Mutating a minibinder against an LpdD-like chaperone-like domain-containing protein

Target sequence: MSTKVFEVTKAGYSIKAEVTIIGKDLLIALTGGDTPHIGTITWLGKDASSDTTRFPSHHGRFHKDDVLSEVLLKQINPVLPGTCVITAGVHVNGITKEQITASFEMTEELGKDMAAWLATRDFSTEEPRYEHYHKTYQD

Starting binder: QSVFHGDLFSSSGLSDEEEDRDELWLYQAAFKFDAERAEREPDNPVSRLYARRALQPLLRFLRRIQ

Predicted structure:
Amino acid sequence: MSTKVFEVTKAGYSIKAEVTIIGKDLLIALTGGDTPHIGTITWLGKDASSDTTRFPSHHGRFHKDDVLSEVLLKQINPVLPGTCVITAGVHVNGITKEQITASFEMTEELGKDMAAWLATRDFSTEEPRYEHYHKTYQD
Amino acid sequence: QSVFHGDLFSSSGLSDEEEDRDELWLYQAAFKFDAERAEREPDNPVSRLYARRALQPLLRFLRRIQ
């Protein structure tokens, strides 16, 4: 199976993480709330850093859903078999501060569940000649 | 911040000042989330690294809005 969906509900709404495996690499979509969308795209950079593009939202402002993508990435990074791309789009009409706090908690839980699932899989038969991801954080 | 004025992940109907206040709050909340994790995991240096990284968007935003 190349696709798996995780879902968590808190504070009156849900967030989903859909992961698609491509060889040893991951495509992940974080969506939730009343109007799921693609607001940001985040990808794994060199040395376990990440880079993000935020798409325009309204009135010269940009989507900020990448704050959730970073929460997810921090949980799955130790078990990443290759590169990773995360899209994020969570929209709750009239979101409260309590619901925003819940989004961090839900995304952490999704990340823990996804990491546990990834750890059960065998990627050793994928044969990259040049990259094997051991991440070392510097600073 | 009013529940009916907009969305912190998608903004509409707010003044620039209201949007900046909400964006500031969001970055503070993200930093606090990572900082609290680091406090719960004192023997995990990666958690402290993540909290320092979460501080960067907050500091960049503060410089932008002065």

All structures here are computed, and whether a mutation strengthens, weakens or preserves binding is likewise predicted rather than measured.

The first design is V3I+Y50F. Binder Val3 grazes target Gly94, and Tyr50, on the binder's second helix, rests against target Lys74. With these mutations, binding is likely to be better, and the design becomes the template. The binder shifts, leaving Ile3 without a steady partner and Phe50 against target Val67 and Glu70. The less polar ring may suit this pose, but neither mutation is tested alone.

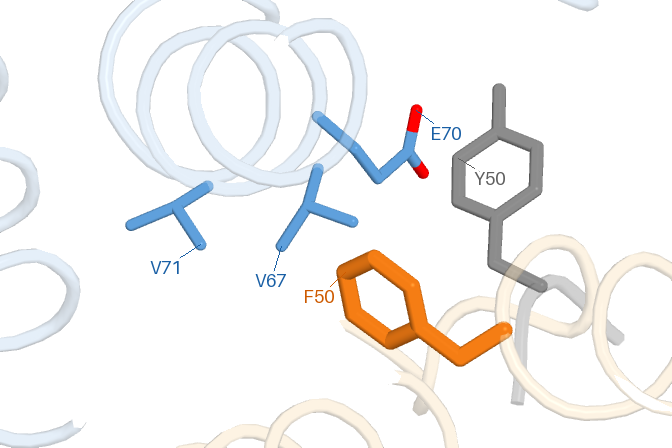
Y50F near target Val67, Glu70 and Val71, with the old side chain gray, the new one orange and target residues blue. Each close-up shows one of several predicted models, with close polar atoms joined by dashes; the text counts only contacts that most of the models share.

Next comes R37Y+N44W. Binder Arg37 lies against the similarly charged target Lys74, to which the binder's loop residue Asn44 hydrogen-bonds. Versus the template, this design is predicted to bind far worse. Tyr37 reaches target Lys74, Gln75 and Glu108, while Trp44 touches Lys74 and Pro78 without the old hydrogen bonds. Bulky rings may be poor substitutes for polar groups here.

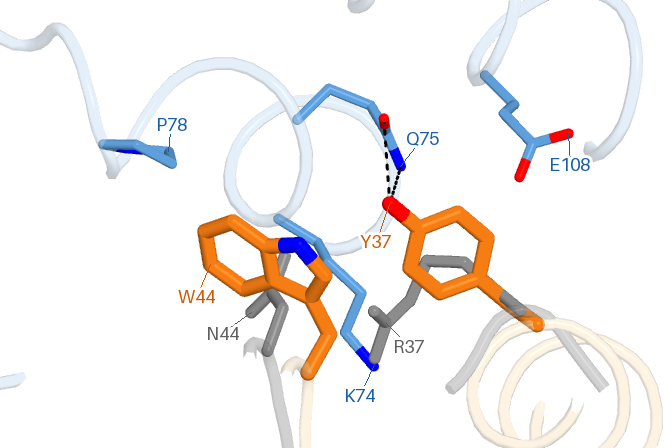
R37Y+N44W with target Lys74, Gln75, Pro78 and Glu108.

In E19Q+E41V, two binder acids change. Glu19 hydrogen-bonds to target His58 and forms a salt bridge with Arg61, while Glu41 hydrogen-bonds to target Gln75. So edited, the binder is expected to bind less strongly. Gln19 merely touches Arg61, Val41 has no lasting contact, and the pose moves. The lost polar links may explain the decline.

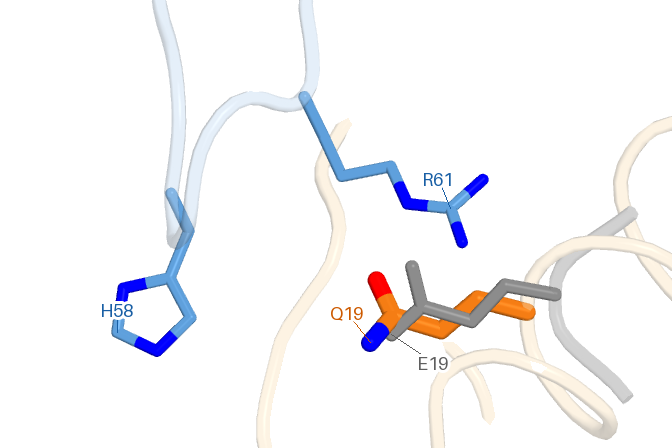
E19Q with target His58 and Arg61.

Y27V+R37Y replaces two residues on the binder's first helix: Tyr27, which hydrogen-bonds to target Arg54 and touches Val67, and Arg37, beside target Lys74. The pair is predicted to be very detrimental, and no reliable binding arrangement emerges. Valine lacks tyrosine's reach and hydroxyl, but R37Y also appears in an earlier steep decline, so either could be responsible.

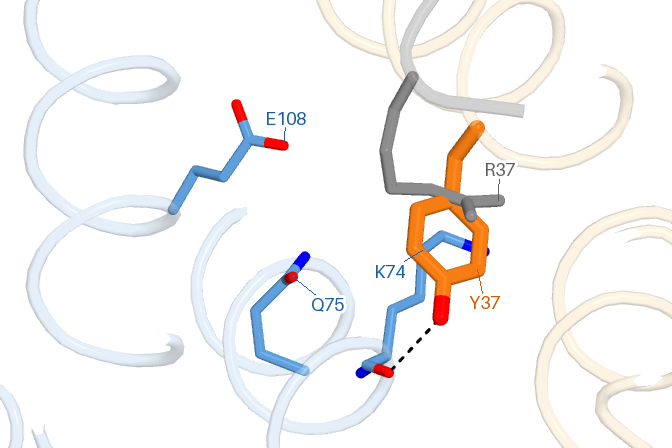
R37Y with target Lys74, Gln75 and Glu108.

The same helix now receives W25F+D34M. Binder Trp25 sits against target Lys97 and Ile100, while Asp34 only brushes target Lys74. The computed outcome is an improvement, and this becomes the template. Phe25 keeps both partners, and Met34 stretches across target Glu70, Val71 and Lys74. A flexible nonpolar chain plausibly suits the valine and the hydrocarbon stems of its charged neighbors, though W25F may contribute too.

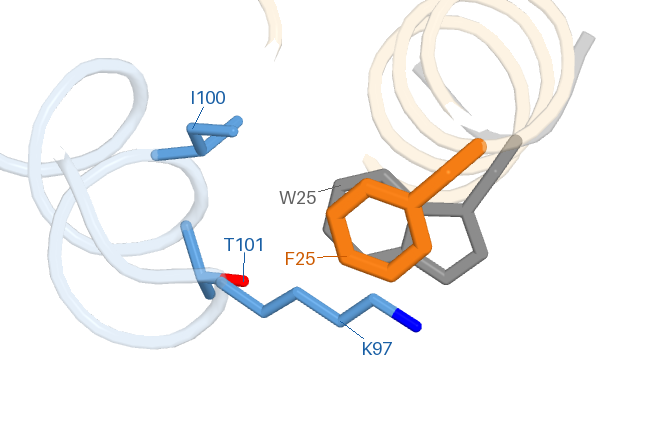
W25F with target Lys97, Ile100 and Thr101.

S2G+I3A+S11N+A30L mostly alters the binder's N-terminal loop. Ser2 and Ser11 have no steady partners, Ile3 skims target Ile95, and the helical Ala30 meets target Val67 and Phe104. Binding is likely to be comparable, so the template stays. Despite a shifted pose, the three loop positions remain largely detached, and Leu30 touches the same residues as alanine, suggesting room for extra bulk but no clear reward.

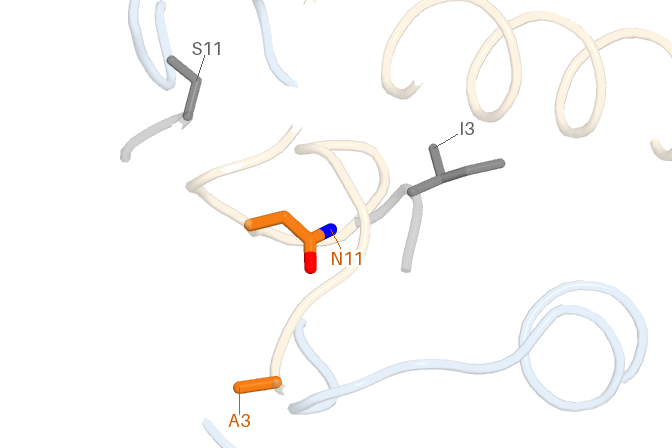
S11N and I3A, with no target residue close enough to draw.

In F9K+Y27H, binder Phe9 starts without a stable contact, whereas Tyr27 engages target Arg54 and Val67. This design is predicted to bind about as well as the template, which is kept. The pose shifts, Lys9 stays free, and His27 only grazes target Lys64 and Val67. The hydrogen bond to Arg54 thus seems dispensable, at least when a polar ring remains.

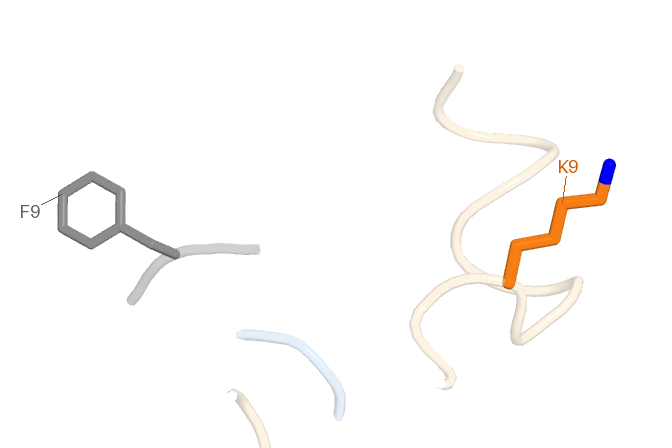
F9K, with no target residue close enough to draw.

F4N+F33V replaces two binder rings. Phe4 touches target Ile95 and Ile100, and Phe33 spans target Val71, Phe104, Glu105 and Glu108. The edited binder is expected to bind less strongly. Asn4 just brushes target Gly94, and Val33 retains only Phe104. Both mutations give up hydrophobic coverage, so either could account for the loss.

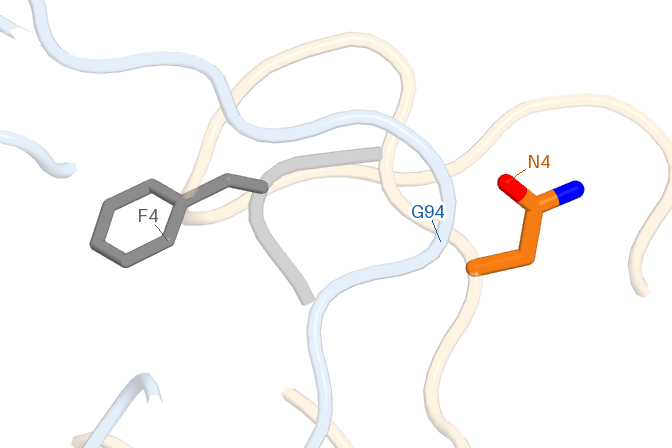
F4N with target Gly94.

M34Y+F50I changes neighbors at the interface. Binder Met34 covers target Glu70, Val71 and Lys74, and Phe50 covers target Glu70, Leu73, Lys74 and Asn77. The pair is predicted to be strongly detrimental. Tyr34 touches Val71 and hydrogen-bonds to the backbone of target Val67, but Ile50 keeps only Lys74. A rigid ring at 34 and a short branched chain at 50 apparently fit this target helix less well.

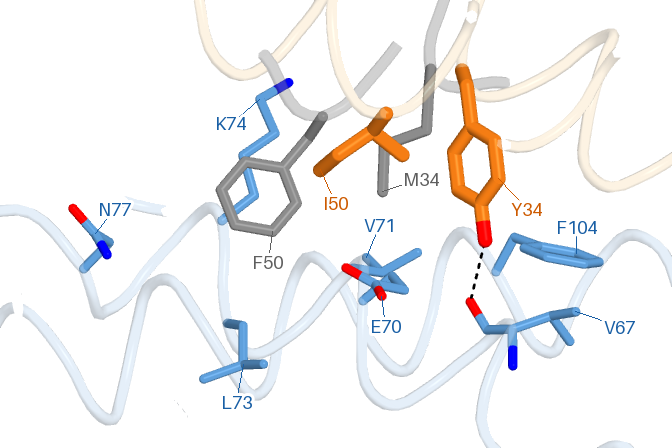
M34Y+F50I with target Val67, Glu70, Val71, Leu73, Lys74, Asn77 and Phe104.

Next is F4W+S10A+E23A+R53L. Binder Phe4 lies on target Ile95 and Ile100, and Ser10 is unengaged. Binder Glu23 pairs with target Arg61, and binder Arg53 with target Glu70 and Ser50. The computed outcome is a decline. Trp4, Ala10 and Leu53 make only glancing contacts, while Ala23 just retains a contact with target Lys64. Losing both salt bridges is a plausible cause, although the looser ring could matter too.

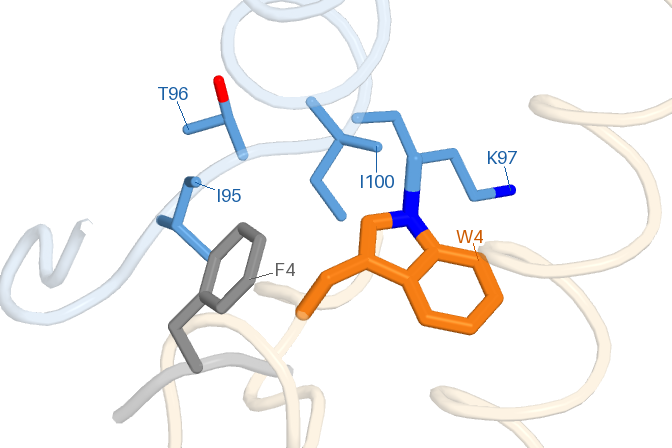
F4W with target Ile95, Thr96, Lys97 and Ile100.

D7L+F9Y alters two binder loop residues, Asp7 and Phe9, neither in steady contact with the target. Binding is likely to be comparable, and the template is unchanged. Leu7 skims target Lys64 and Tyr9 settles against target His91. Such contacts from a probably mobile loop seem to add little.

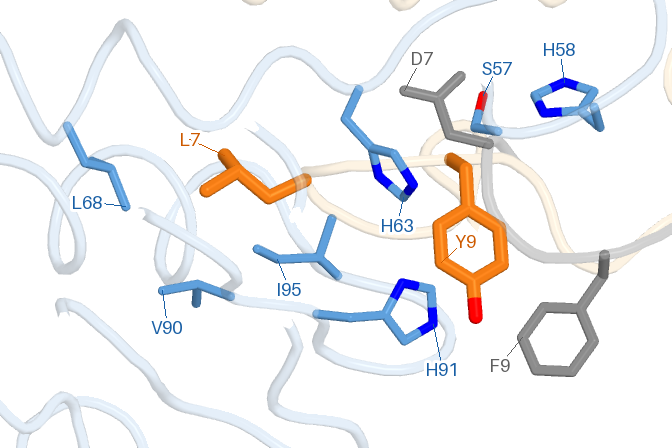
D7L+F9Y near target Ser57, His58, His63 and His91.

In D16G+F50L, binder Asp16 initially holds target Arg61 through both a salt bridge and a backbone hydrogen bond, while Phe50 spans target Glu70, Leu73, Lys74 and Asn77. Versus the template, this design is predicted to bind far worse. The pose shifts, Gly16 keeps only the backbone bond, and Leu50 touches only Lys74. This echoes isoleucine and suggests that position 50 needs a ring, though glycine may also loosen the first helix.

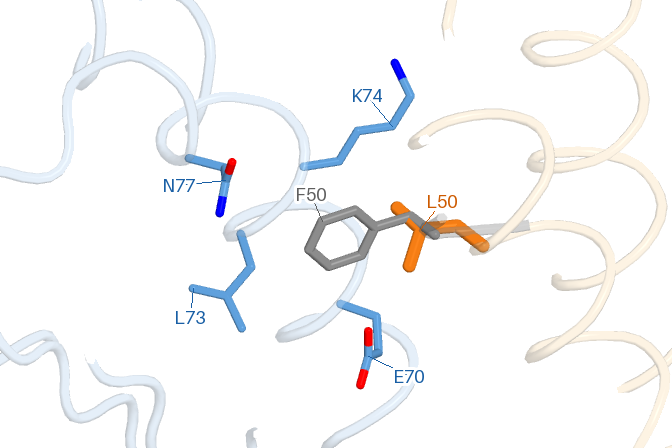
F50L with target Glu70, Leu73, Lys74 and Asn77.

L8N+Y27I+F33M+E41Q changes binder Leu8 and Glu41, which have little or no target contact, along with Tyr27, beside target Arg54 and Val67, and Phe33, between target Val71 and Phe104. The binder is expected to bind much less strongly, and the model cannot place it with confidence. As with valine, a β-branched residue at 27 accompanies the loss of a clear pose, but removing the Phe33 ring may also contribute.

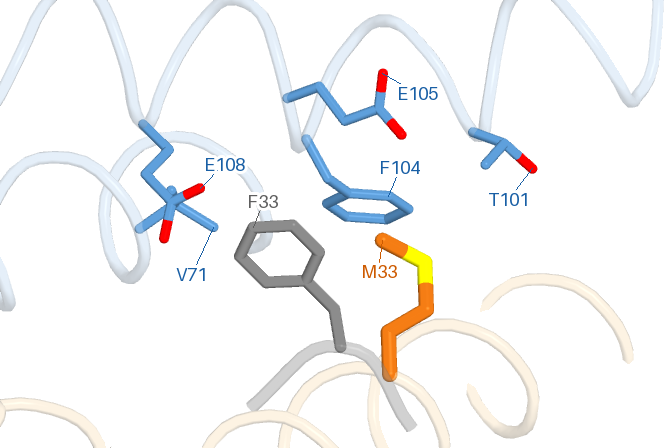
F33M with target Val71, Thr101, Phe104, Glu105 and Glu108.

F25L+L26M follows. Binder Phe25 leans on target Lys97 and Ile100, and Leu26 on target Lys64 and Val67. The pair is predicted to be detrimental. Leu25 loses steady contact, and Met26 keeps only Val67. Since tryptophan and phenylalanine both reach the target from position 25, leucine may simply be too small.

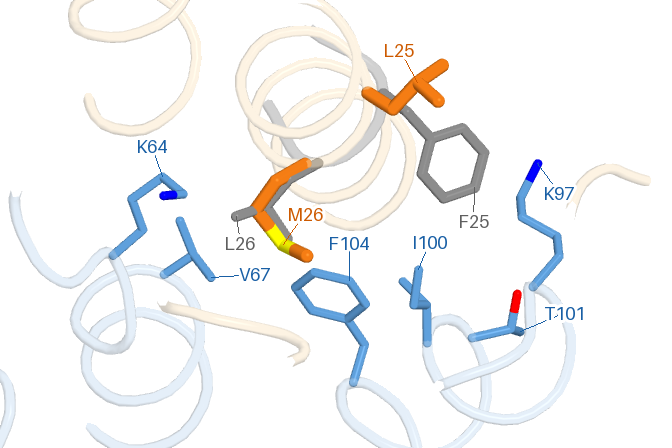
F25L+L26M with target Lys64, Val67, Lys97, Ile100, Thr101 and Phe104.

F50Y+P57A alters the binder's second helix, where Phe50 lies along the target from Glu70 to Asn77 and Pro57 has no steady partner. The computed outcome is essentially no change, so the template stays. Tyr50 keeps target Glu70, Leu73 and Lys74, and Ala57 remains free. Either ring appears acceptable at 50.

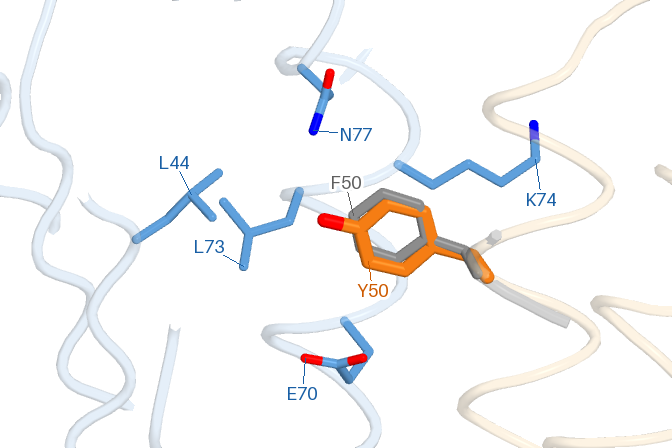
F50Y with target Leu44, Glu70, Leu73, Lys74 and Asn77.

In F9L+E19R+F50Y+P57R, binder Phe9 and Pro57 start unengaged, Glu19 rests on target Arg61, and Phe50 covers the same target helix as before. Binding is likely to be better, and this design becomes the template. In a shifted pose, Leu9 meets target Lys64, Arg19 hydrogen-bonds to target His59, and Tyr50 keeps most of its predecessor's contacts. Arg57 forms salt bridges with target Asp66 and Glu70 and touches Val67. These bridges may outweigh the like charges now facing each other, Arg19 near target Arg61 and Arg57 near target Arg54, but no mutation is isolated.

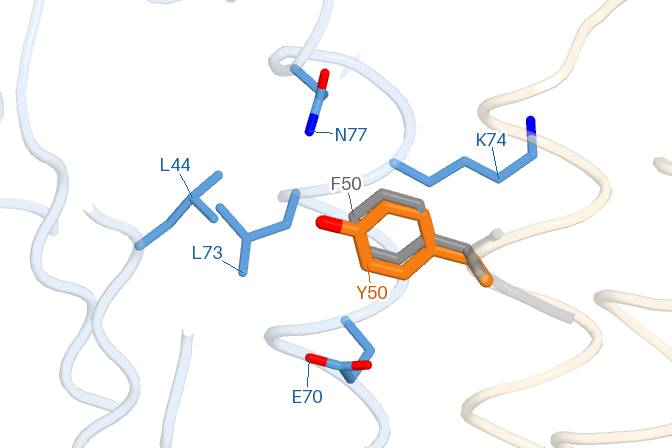
F50Y with target Leu44, Glu70, Leu73, Lys74 and Asn77.

That design is the best overall and is predicted to bind far better than the start, with a confidently modelled interface. It carries V3I+F9L+E19R+W25F+D34M+P57R, with position 50 back to tyrosine.

Final binder: QSIFHGDLLSSSGLSDEERDRDELFLYQAAFKFMAERAEREPDNPVSRLYARRALQRLLRFLRRIQ

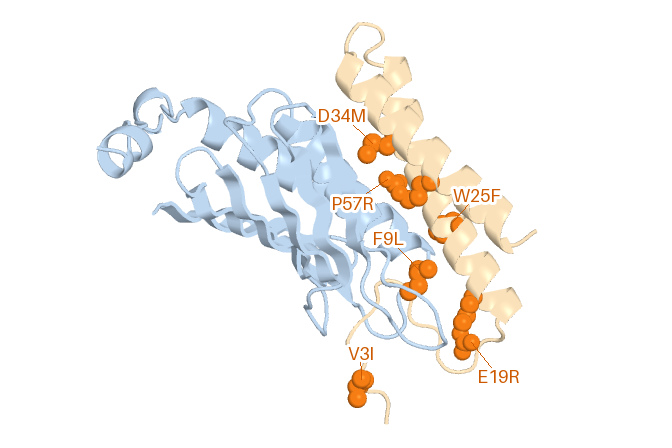
The final complex, with the target pale blue, the binder pale orange and side chains that differ from the start as orange spheres.

Because the mutations come in groups, the lessons are inferences. The predictions favor a nonpolar binder face over target Val67, Val71, Ile100 and Phe104, with aromatic rings at binder positions 25 and 33, leucine at 26 and methionine at 34. They also favor phenylalanine or tyrosine at 50, along target Leu73 and Lys74, and tyrosine or histidine at 27.

Around that core, they favor complementary charges: binder Asp20 and Glu23 toward target Arg61, Arg37 toward target Glu105 and Glu108, Glu41 toward target Lys74, and Arg53 and Arg57 toward the acidic patch of target Asp66 and Glu70. Much of the binder's N-terminal loop tolerates change, although both designs replacing Phe4 fare worse. The predictions argue against aliphatic replacements for the interface rings, β-branched residues at 27, tyrosine at 37, and stripping polar partners from the edge of the interface.